# Tuning a minibinder against a pyrophosphatase

The target is a pyrophosphatase, or possibly one domain of it, and the binder is a helical miniprotein of 86 residues.

Target sequence: MNLANLINKQCSRDPSEVLTEEQAMSLWGEREVARQAAQNMALGVAAVGKLLANVGTEGEVGQETSERLGWFLEEIGGAIFMLVELEQVCTERINRQKERKQGEVPA

Starting binder sequence: DPEELAEEFEEELREARKDADDVPDEFLDRLFERFAYVFRDFSEIADDSGNPELIELAIEVFFFFGEVFKRLGRLTKIRKEEEEED

In silico complex, binder last:
């Protein structure tokens, strides 16, 4: 799976499309999984940051480890951004479904 | 315990890969590889230090990224099911 392709598929979907119950449940599930993955990535980065800060008092992080950490943080930052975008697209579509029901209420 | 934690992490990834084994996922594979190198390096530092606070932080890192990989594997599975329905 390419995460960018997943976001692009959701972004290109017709925003006026009426979702079936199965499609809406799948969309809700996708939103929740994306949200949880991004939340755990953020918490994992915080834990890595704590570990890195405390390692500095016990010993030095080698050049090779620093380079690997740099590449890892780059990947994680991009992943968090894309997962948040996916969650937002899913949320927007879910809210549009709710607004259609609210639009049925007399003014 | 870093060694026990690493074994649990490998098992969780093996299970997630079974769930997504017919999907080429360069992103998931790249993310896992980069995490594994970083986690191994810090786990070794924590273990060599003998500092229980560093070991606990390494366990925390493993826990959160374990949850990440489980969710990314599940997300891949959801998308495969939608593609097959068309």
């Amino acid at each position: 799976m390419n995460l960018a392709n997943l976001i692009n598929k959701q972004c290109s979907r017709d925003p006026s499309e009426v979702l079936t119950e199965e499609q809406a449940m799948s969309l809700w599930g996708e939103r929740e999984v994306a949200r949880q993955a991004a939340q755990n990535m953020a918490l994992g980065v915080a834990a890595v940051g704590k570990l890195l800060a405390n390692v500095g008092t016990e010993g030095e992080v080698g050049q090779e480890t620093s380079e690997r950490l740099g590449w890892f943080l780059e990947e994680i930052g991009g992943a968090i951004f894309m997962l948040v975008e996916l969650e937002q697209v899913c949320t927007e579509r879910i809210n549009r479904q709710k607004e259609r029901k609210q639009g049925e209420v007399p003014a | 315990d870093p060694e026990e934690l690493a074994e649990e992490f490998e098992e969780e990834l093996r299970e997630a890969r079974k769930d997504a084994d017919d999907v080429p996922d360069e992103f998931l594979d790249r993310l896992f590889e980069r995490f594994a190198y970083v986690f191994r390096d810090f786990s070794e530092i924590a273990d060599d230090s003998g500092n229980p606070e560093l070991i606990e932080l390494a366990i925390e890192v493993f826990f959160f990224f374990g949850e990440v990989f489980k969710r990314l594997g599940r997300l891949t599975k959801i998308r495969k099911e939608e593609e097959e329905e068309d």

The site is mostly helical. Target residues Val48, Leu51, Leu69, Phe72 and Ile76 form a hydrophobic patch, bordered by the charged Arg68 and Glu75. From there the surface runs past the target's Gly44 and Asn40 to a more polar end around Glu30 and Lys9. The binder lays its second and third helices along this stretch.

Every structure and outcome here is computed rather than measured, with each effect resting on how a structure prediction model rates the interface. Each mutant is made from the best design so far, called the template, and compared with it.

## 1. Asp25Ile

The Asp25Ile mutant is predicted to bind worse than the starting design. Asp25 sits in the binder loop before helix 2, where it touches target Met1 and hydrogen bonds to its backbone. Isoleucine's side chain cannot make that bond, so a polar anchor may be lost, though the mutant's pose is too uncertain to confirm this. Asp25 stays.

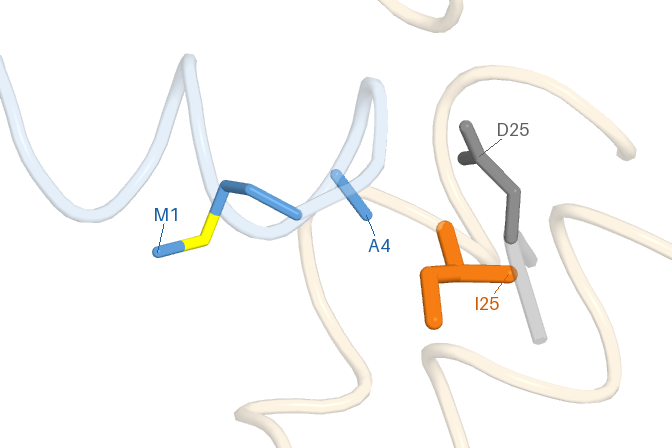
Asp25Ile near target Met1 and Ala4, with the old side chain in gray, the new one in orange and target residues in blue. Each close-up shows one of several predicted models, with close polar atoms joined by dashes; some don't hold up in repeat predictions, and the text doesn't count them.

## 2. Arg34Val

Arg34Val, in helix 2, is also predicted to bind worse and is dropped. The arginine lies against target Trp71 and Phe72, hydrogen bonds to the Trp71 backbone and forms a salt bridge with Glu75. No reliable pose emerges for the mutant, but valine is probably too short to span this surface, and its branched shape is less suited to a helix.

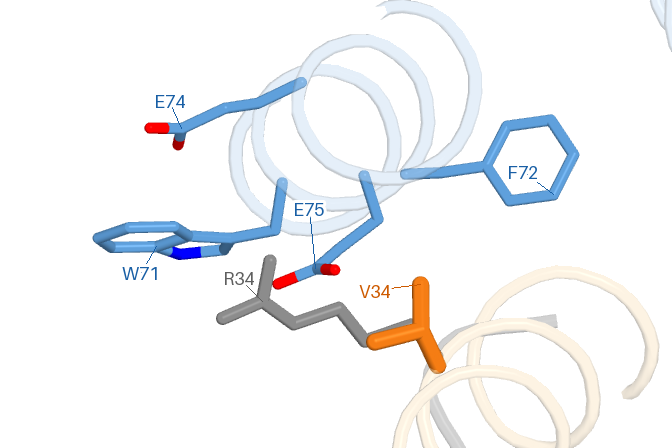
Arg34Val beside target Trp71, Phe72, Glu74 and Glu75.

## 3. Glu82Met

With Glu82Met, the design is predicted to bind better and becomes the template. Near the end of binder helix 3, Glu82 hydrogen bonds to target Ser26 but also sits close to the like charge of target Glu30. Methionine only grazes these residues, so relief of repulsion is a likelier explanation than its own packing. Nearby, binder Ile78 gains contact with target Glu30, while binder Leu75 leaves target Val33.

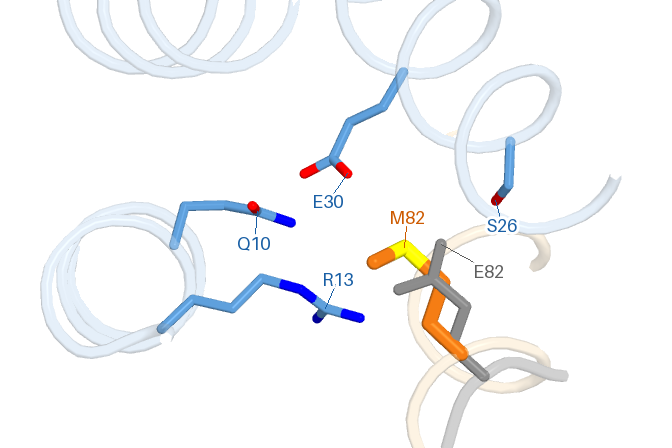
Glu82Met among target Gln10, Arg13, Ser26 and Glu30.

## 4. Phe27Asp/Leu31Trp

The helix 2 pair Phe27Asp/Leu31Trp is predicted to bind worse, leaving the template unchanged. Phe27 rests against target Leu3, Glu75 and Ala79, whereas aspartate reaches only Met1. At binder position 31, tryptophan gives up leucine's contact with target Ile76 but adds Met41, Ala79 and a hydrogen bond to Glu75. Binder Arg34 also loses its hold on target Trp71. The missing phenyl ring, the new charge or the added bulk could each be responsible.

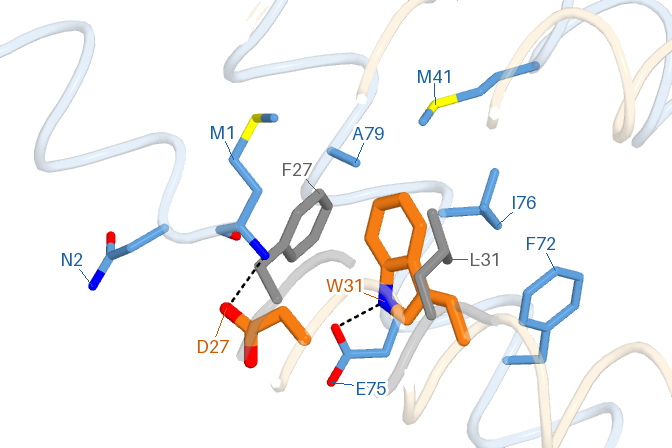
Phe27Asp and Leu31Trp with target Met1, Met41, Glu75, Ile76 and Ala79.

## 5. Phe64Leu/Glu85Lys

Phe64Leu/Glu85Lys is predicted to bind far worse and is set aside. In helix 3, leucine meets target Leu43 and Gly44 just as Phe64 does, and binder position 85 hardly reaches the target with either side chain. Elsewhere, binder Leu31 loses target Ile76 and binder Glu67 loses target Asn40. These shifts do not readily explain so large a drop. A broad ring may cover the surface over a glycine better than leucine does, but the charge reversal could also contribute.

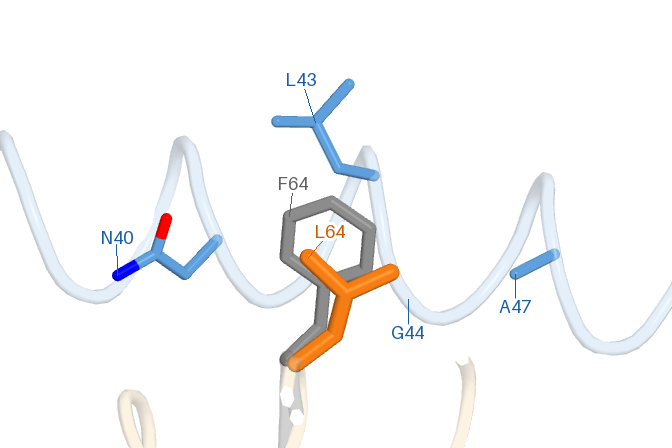
Phe64Leu facing target Asn40, Leu43, Gly44 and Ala47.

## 6. Asp86Asn

Asp86Asn leaves predicted binding about the same and is not carried forward. The aspartate, at the binder's C terminus, only brushes target Lys9 and Arg13, and asparagine makes no lasting contact. The charge on this side chain appears to contribute little.

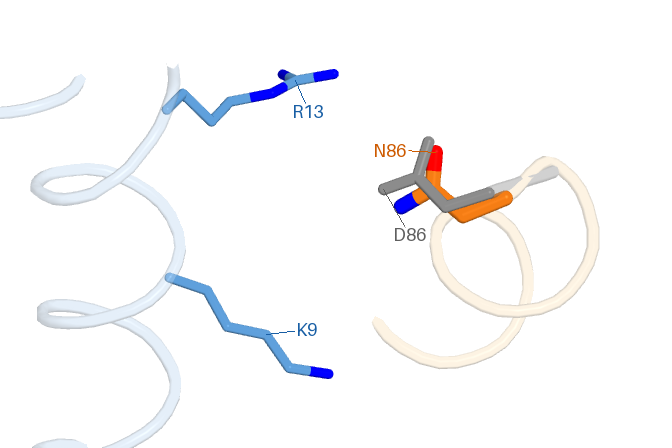
Asp86Asn near target Lys9 and Arg13.

## 7. Phe42Tyr/Leu75Lys

The Phe42Tyr/Leu75Lys mutant is predicted to bind far worse, so the template stands. In helix 2, Phe42 nestles among target Leu51, Leu52, Thr65 and Leu69. In helix 3, Leu75 contacts target Leu6, Glu30 and Leu86. The mutant cannot be placed with confidence, but both substitutions bring polar groups to largely hydrophobic surroundings, where shedding water is likely to be costly.

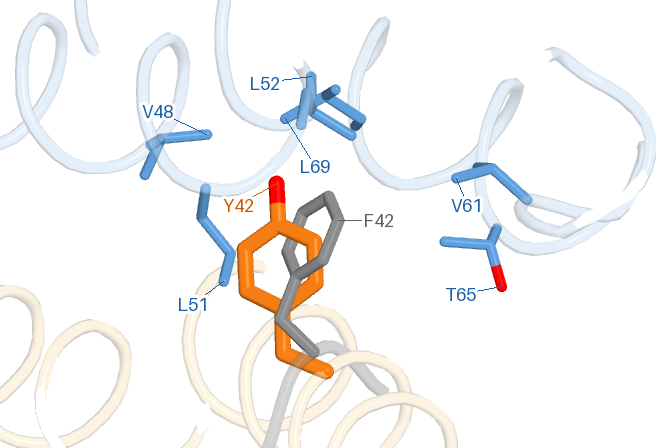
Phe42Tyr among target Val48, Leu51, Leu52, Val61, Thr65 and Leu69.

## 8. Phe27Tyr/Arg34Met

Combining Phe27Tyr/Arg34Met gives a mutant that is predicted to bind better, and both substitutions enter the template. Tyr27 keeps an aromatic ring against target Leu3, reaches Met1 and Asn2, and adds a hydrogen bond to Glu75. Met34 gives up arginine's backbone hydrogen bond and its salt bridges to target Glu74 and Glu75, yet still lies along Trp71, Phe72 and Glu75. Binder Phe39 also gains contact with target Val48 and Phe72.

Taken with the valine result, this suggests that position 34 needs length and flexibility more than charge, although neither substitution can be credited alone.

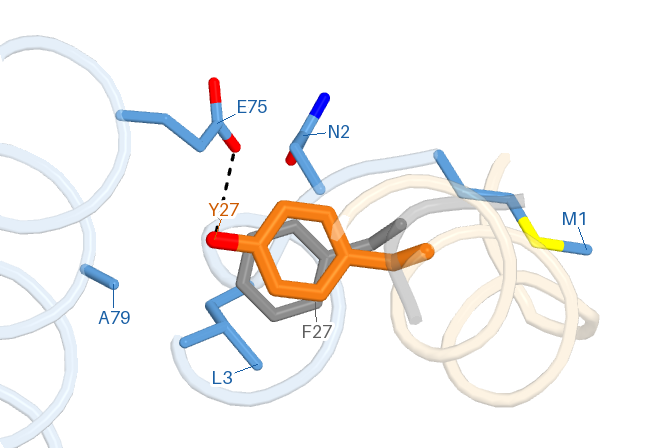
Phe27Tyr beside target Met1, Asn2, Leu3, Glu75 and Ala79.

## 9. Arg17Gln

Predicted binding is essentially unchanged by Arg17Gln, and the template keeps its arginine. This position lies in binder helix 1, where neither side chain holds a contact with the target. Some contacts rearrange elsewhere, mostly around the target's N terminus, without a net effect.

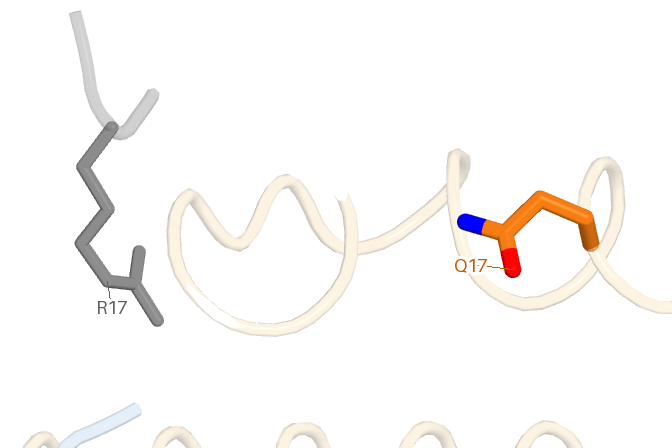
Arg17Gln, with the old binder laid onto the new pose and no target residue close enough to draw.

## 10. Asp22Glu/Leu72Arg

Asp22Glu/Leu72Arg is predicted to bind far worse and is discarded. Asp22, in helix 1, has no stable partner on the target, while Leu72, in helix 3, touches target Leu83. Putting a long, charged arginine at that hydrophobic contact seems the likelier cause, but the substitutions are not tested separately and the mutant has no dependable pose.

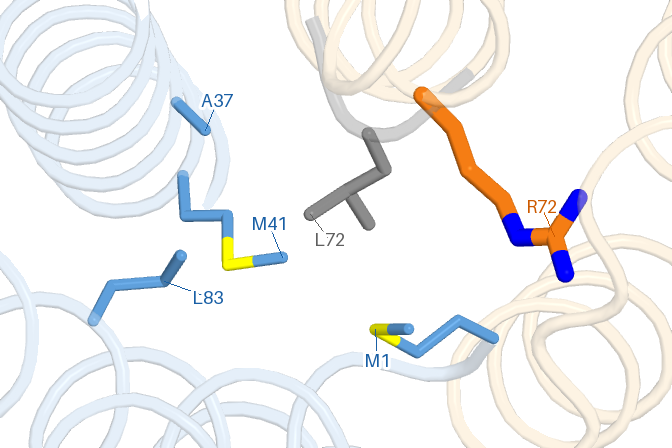
Leu72Arg near target Met1, Ala37, Met41 and Leu83.

## 11. Glu26Leu/Met34Phe

With Glu26Leu/Met34Phe in helix 2, the design is predicted to bind far worse, and neither substitution is kept. Leu26 picks up a contact with target Glu75 that the glutamate lacks. Phe34 retains target Phe72 but trades Trp71 and Glu75 for Val48, while binder Phe39 loses both Val48 and Phe72. The rigid ring may intrude on the hydrophobic patch and leave bare the rim that methionine covers.

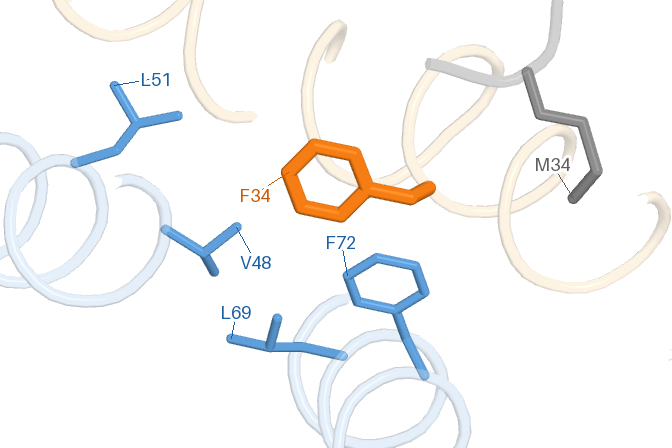
Met34Phe with target Val48, Leu51, Leu69 and Phe72, the old binder laid onto the new pose.

## 12. Phe39Leu/Glu67Lys

The Phe39Leu/Glu67Lys mutant is predicted to bind worse and does not replace the template. In helix 2, Phe39 reaches target Val48 and Phe72, but the smaller leucine makes no consistent contact. In helix 3, lysine touches target Asn40 as Glu67 does. Lost hydrophobic bulk is a plausible cause, though the reversed charge cannot be excluded.

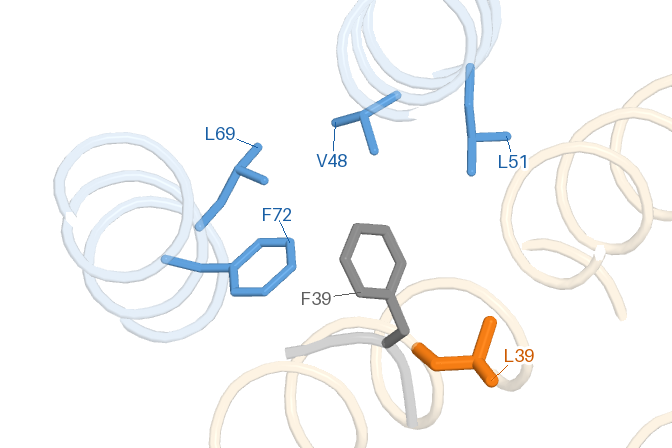
Phe39Leu opposite target Val48, Leu51, Leu69 and Phe72.

## 13. Asp21Asn/Asp86Phe

Asp21Asn/Asp86Phe is predicted to bind about as well as the template, which stays. Binder position 21, in helix 1, engages the target with neither residue. In this template Asp86 forms a salt bridge with target Arg13, and phenylalanine exchanges it for packing against Arg13 and Gln23. Binder Phe39 loses its target contacts here without a net penalty, so those contacts alone may not explain the previous result.

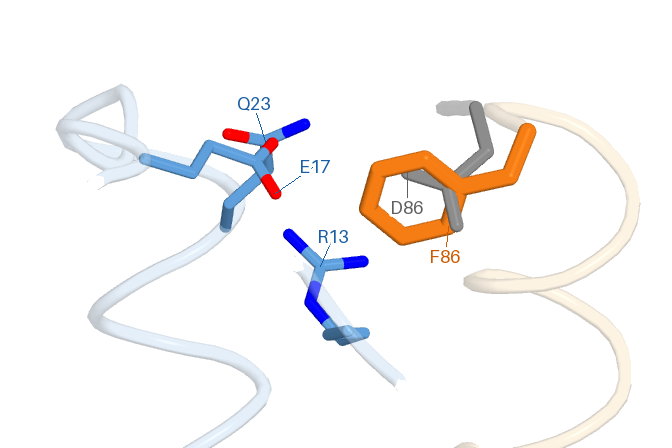
Asp86Phe near target Arg13, Glu17 and Gln23.

## 14. Arg30Trp/Glu83Arg

For Arg30Trp/Glu83Arg, predicted binding is worse, and the pair is dropped. In helix 2, tryptophan leans on target Glu75, which Arg30 only skims. In helix 3, Glu83 has a salt bridge with target Lys9, and arginine replaces it with a like charge that scarcely makes contact. Both substitutions remove a charge complementary to the nearby target, which may outweigh the added packing.

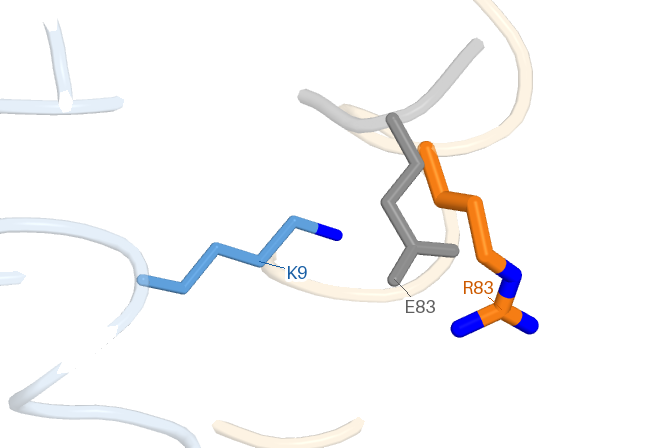
Glu83Arg next to target Lys9.

## 15. Phe39Arg/Arg71Val

Phe39Arg/Arg71Val is predicted to bind far worse, so both original residues remain. In the template, Phe39 meets target Val48 and Phe72, while Arg71 in helix 3 runs along target Val33, Gln36 and Ala37 and hydrogen bonds to Gln36. The mutant's placement is uncertain. A charge at the hydrophobic patch is probably costly, and valine also removes side-chain hydrogen bonding at position 71.

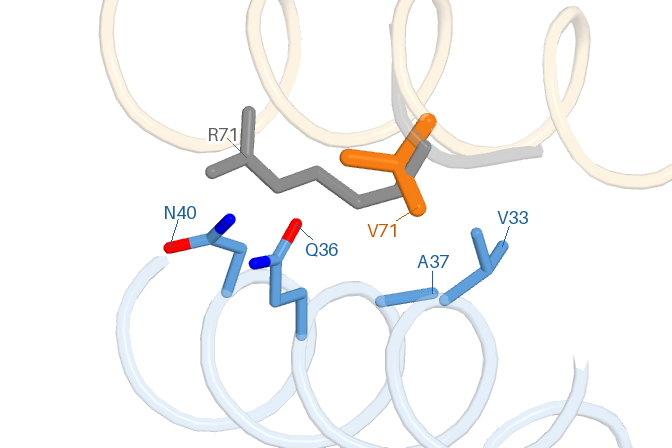
Arg71Val beside target Val33, Gln36, Ala37 and Asn40.

## 16. Arg71Asn/Glu85Phe

The Arg71Asn/Glu85Phe mutant is predicted to bind better and becomes the template. Asparagine no longer reaches target Val33 but keeps contact with Gln36 and Ala37, and it hydrogen bonds to Asn40 instead of Gln36. At the end of helix 3, Glu85 sits against the like charge of target Glu22, which phenylalanine only brushes. The gain may come from the new hydrogen bond, from reduced repulsion as proposed for Glu82Met, or from both.

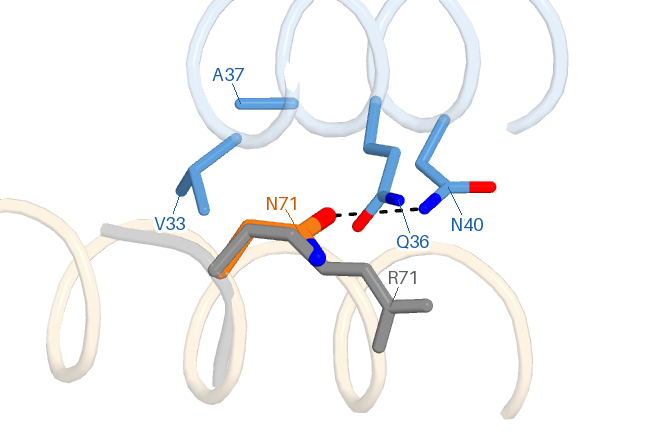
Arg71Asn beside target Val33, Gln36, Ala37 and Asn40.

## 17. Phe64Tyr/Phe65Val

With Phe64Tyr/Phe65Val in helix 3, the design is predicted to bind far worse, and the template is retained. Tyr64 keeps phenylalanine's contacts with target Leu43 and Gly44 and adds Asn40. Val65, however, falls short of target Gly44, Phe72 and Ile76, all of which Phe65 touches. Farther away, binder Asp25 and Tyr27 lose their hydrogen bonds to the target. A gap in the hydrophobic center is the likeliest explanation, although tyrosine's hydroxyl may play a part.

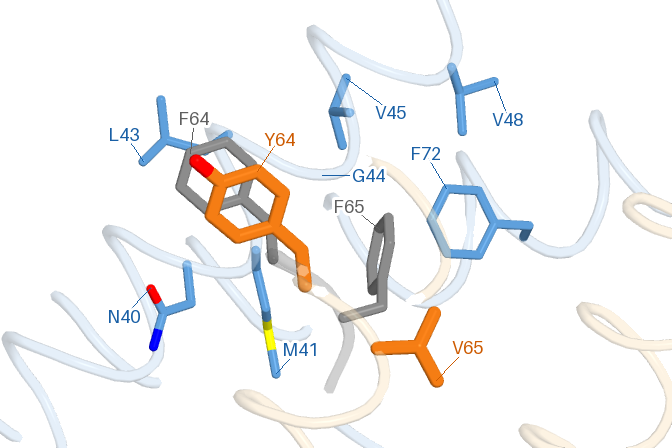
Phe64Tyr and Phe65Val with target Asn40, Leu43, Gly44, Val48 and Phe72.

## The resulting design

The best design is mutant 16, which carries Phe27Tyr/Arg34Met/Arg71Asn/Glu82Met/Glu85Phe. It is predicted to bind far better than the starting design, and its interface is modelled with confidence.

Final binder sequence: DPEELAEEFEEELREARKDADDVPDEYLDRLFEMFAYVFRDFSEIADDSGNPELIELAIEVFFFFGEVFKNLGRLTKIRKEMEEFD

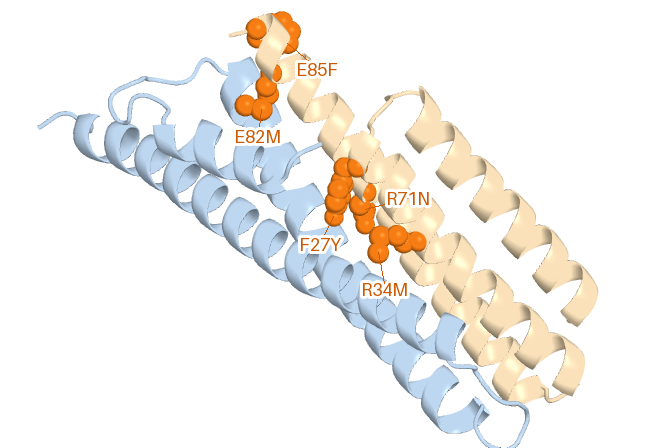
The whole final complex, with the target in pale blue, the binder in pale orange and side chains that differ from the start as orange spheres.

## What this target wants from a binder

The predictions favor a large hydrophobic center. Binder Phe42 covers target Leu51, Leu52 and Leu69, Phe64 lies over Leu43 and Gly44, and Phe65 reaches Phe72 and Ile76. The binder's leucines at 31, 72 and 75 extend this face, and its Phe39 seems worth keeping even though its contacts come and go. The evidence for these positions comes from paired substitutions, so their individual weights are uncertain.

Around the rim, the predictions favor a long, flexible side chain such as methionine at binder position 34, along target Trp71 and Phe72. They also favor well-placed hydrogen bonds: binder Asp25 to the backbone of target Met1, Tyr27 to target Glu75, and Asn71 to target Asn40. At the end of helix 3, the preferred pattern is neutral residues at 82 and 85, near target Glu30 and Glu22, with an acid at 83 for target Lys9. Binder positions 17, 21 and 86 tolerate the changes tried.

The changes to avoid, by these predictions, are shrinking the central phenylalanines, putting polar or charged groups into hydrophobic contacts, placing a short or rigid side chain at position 34, and facing a target charge with one of the same sign.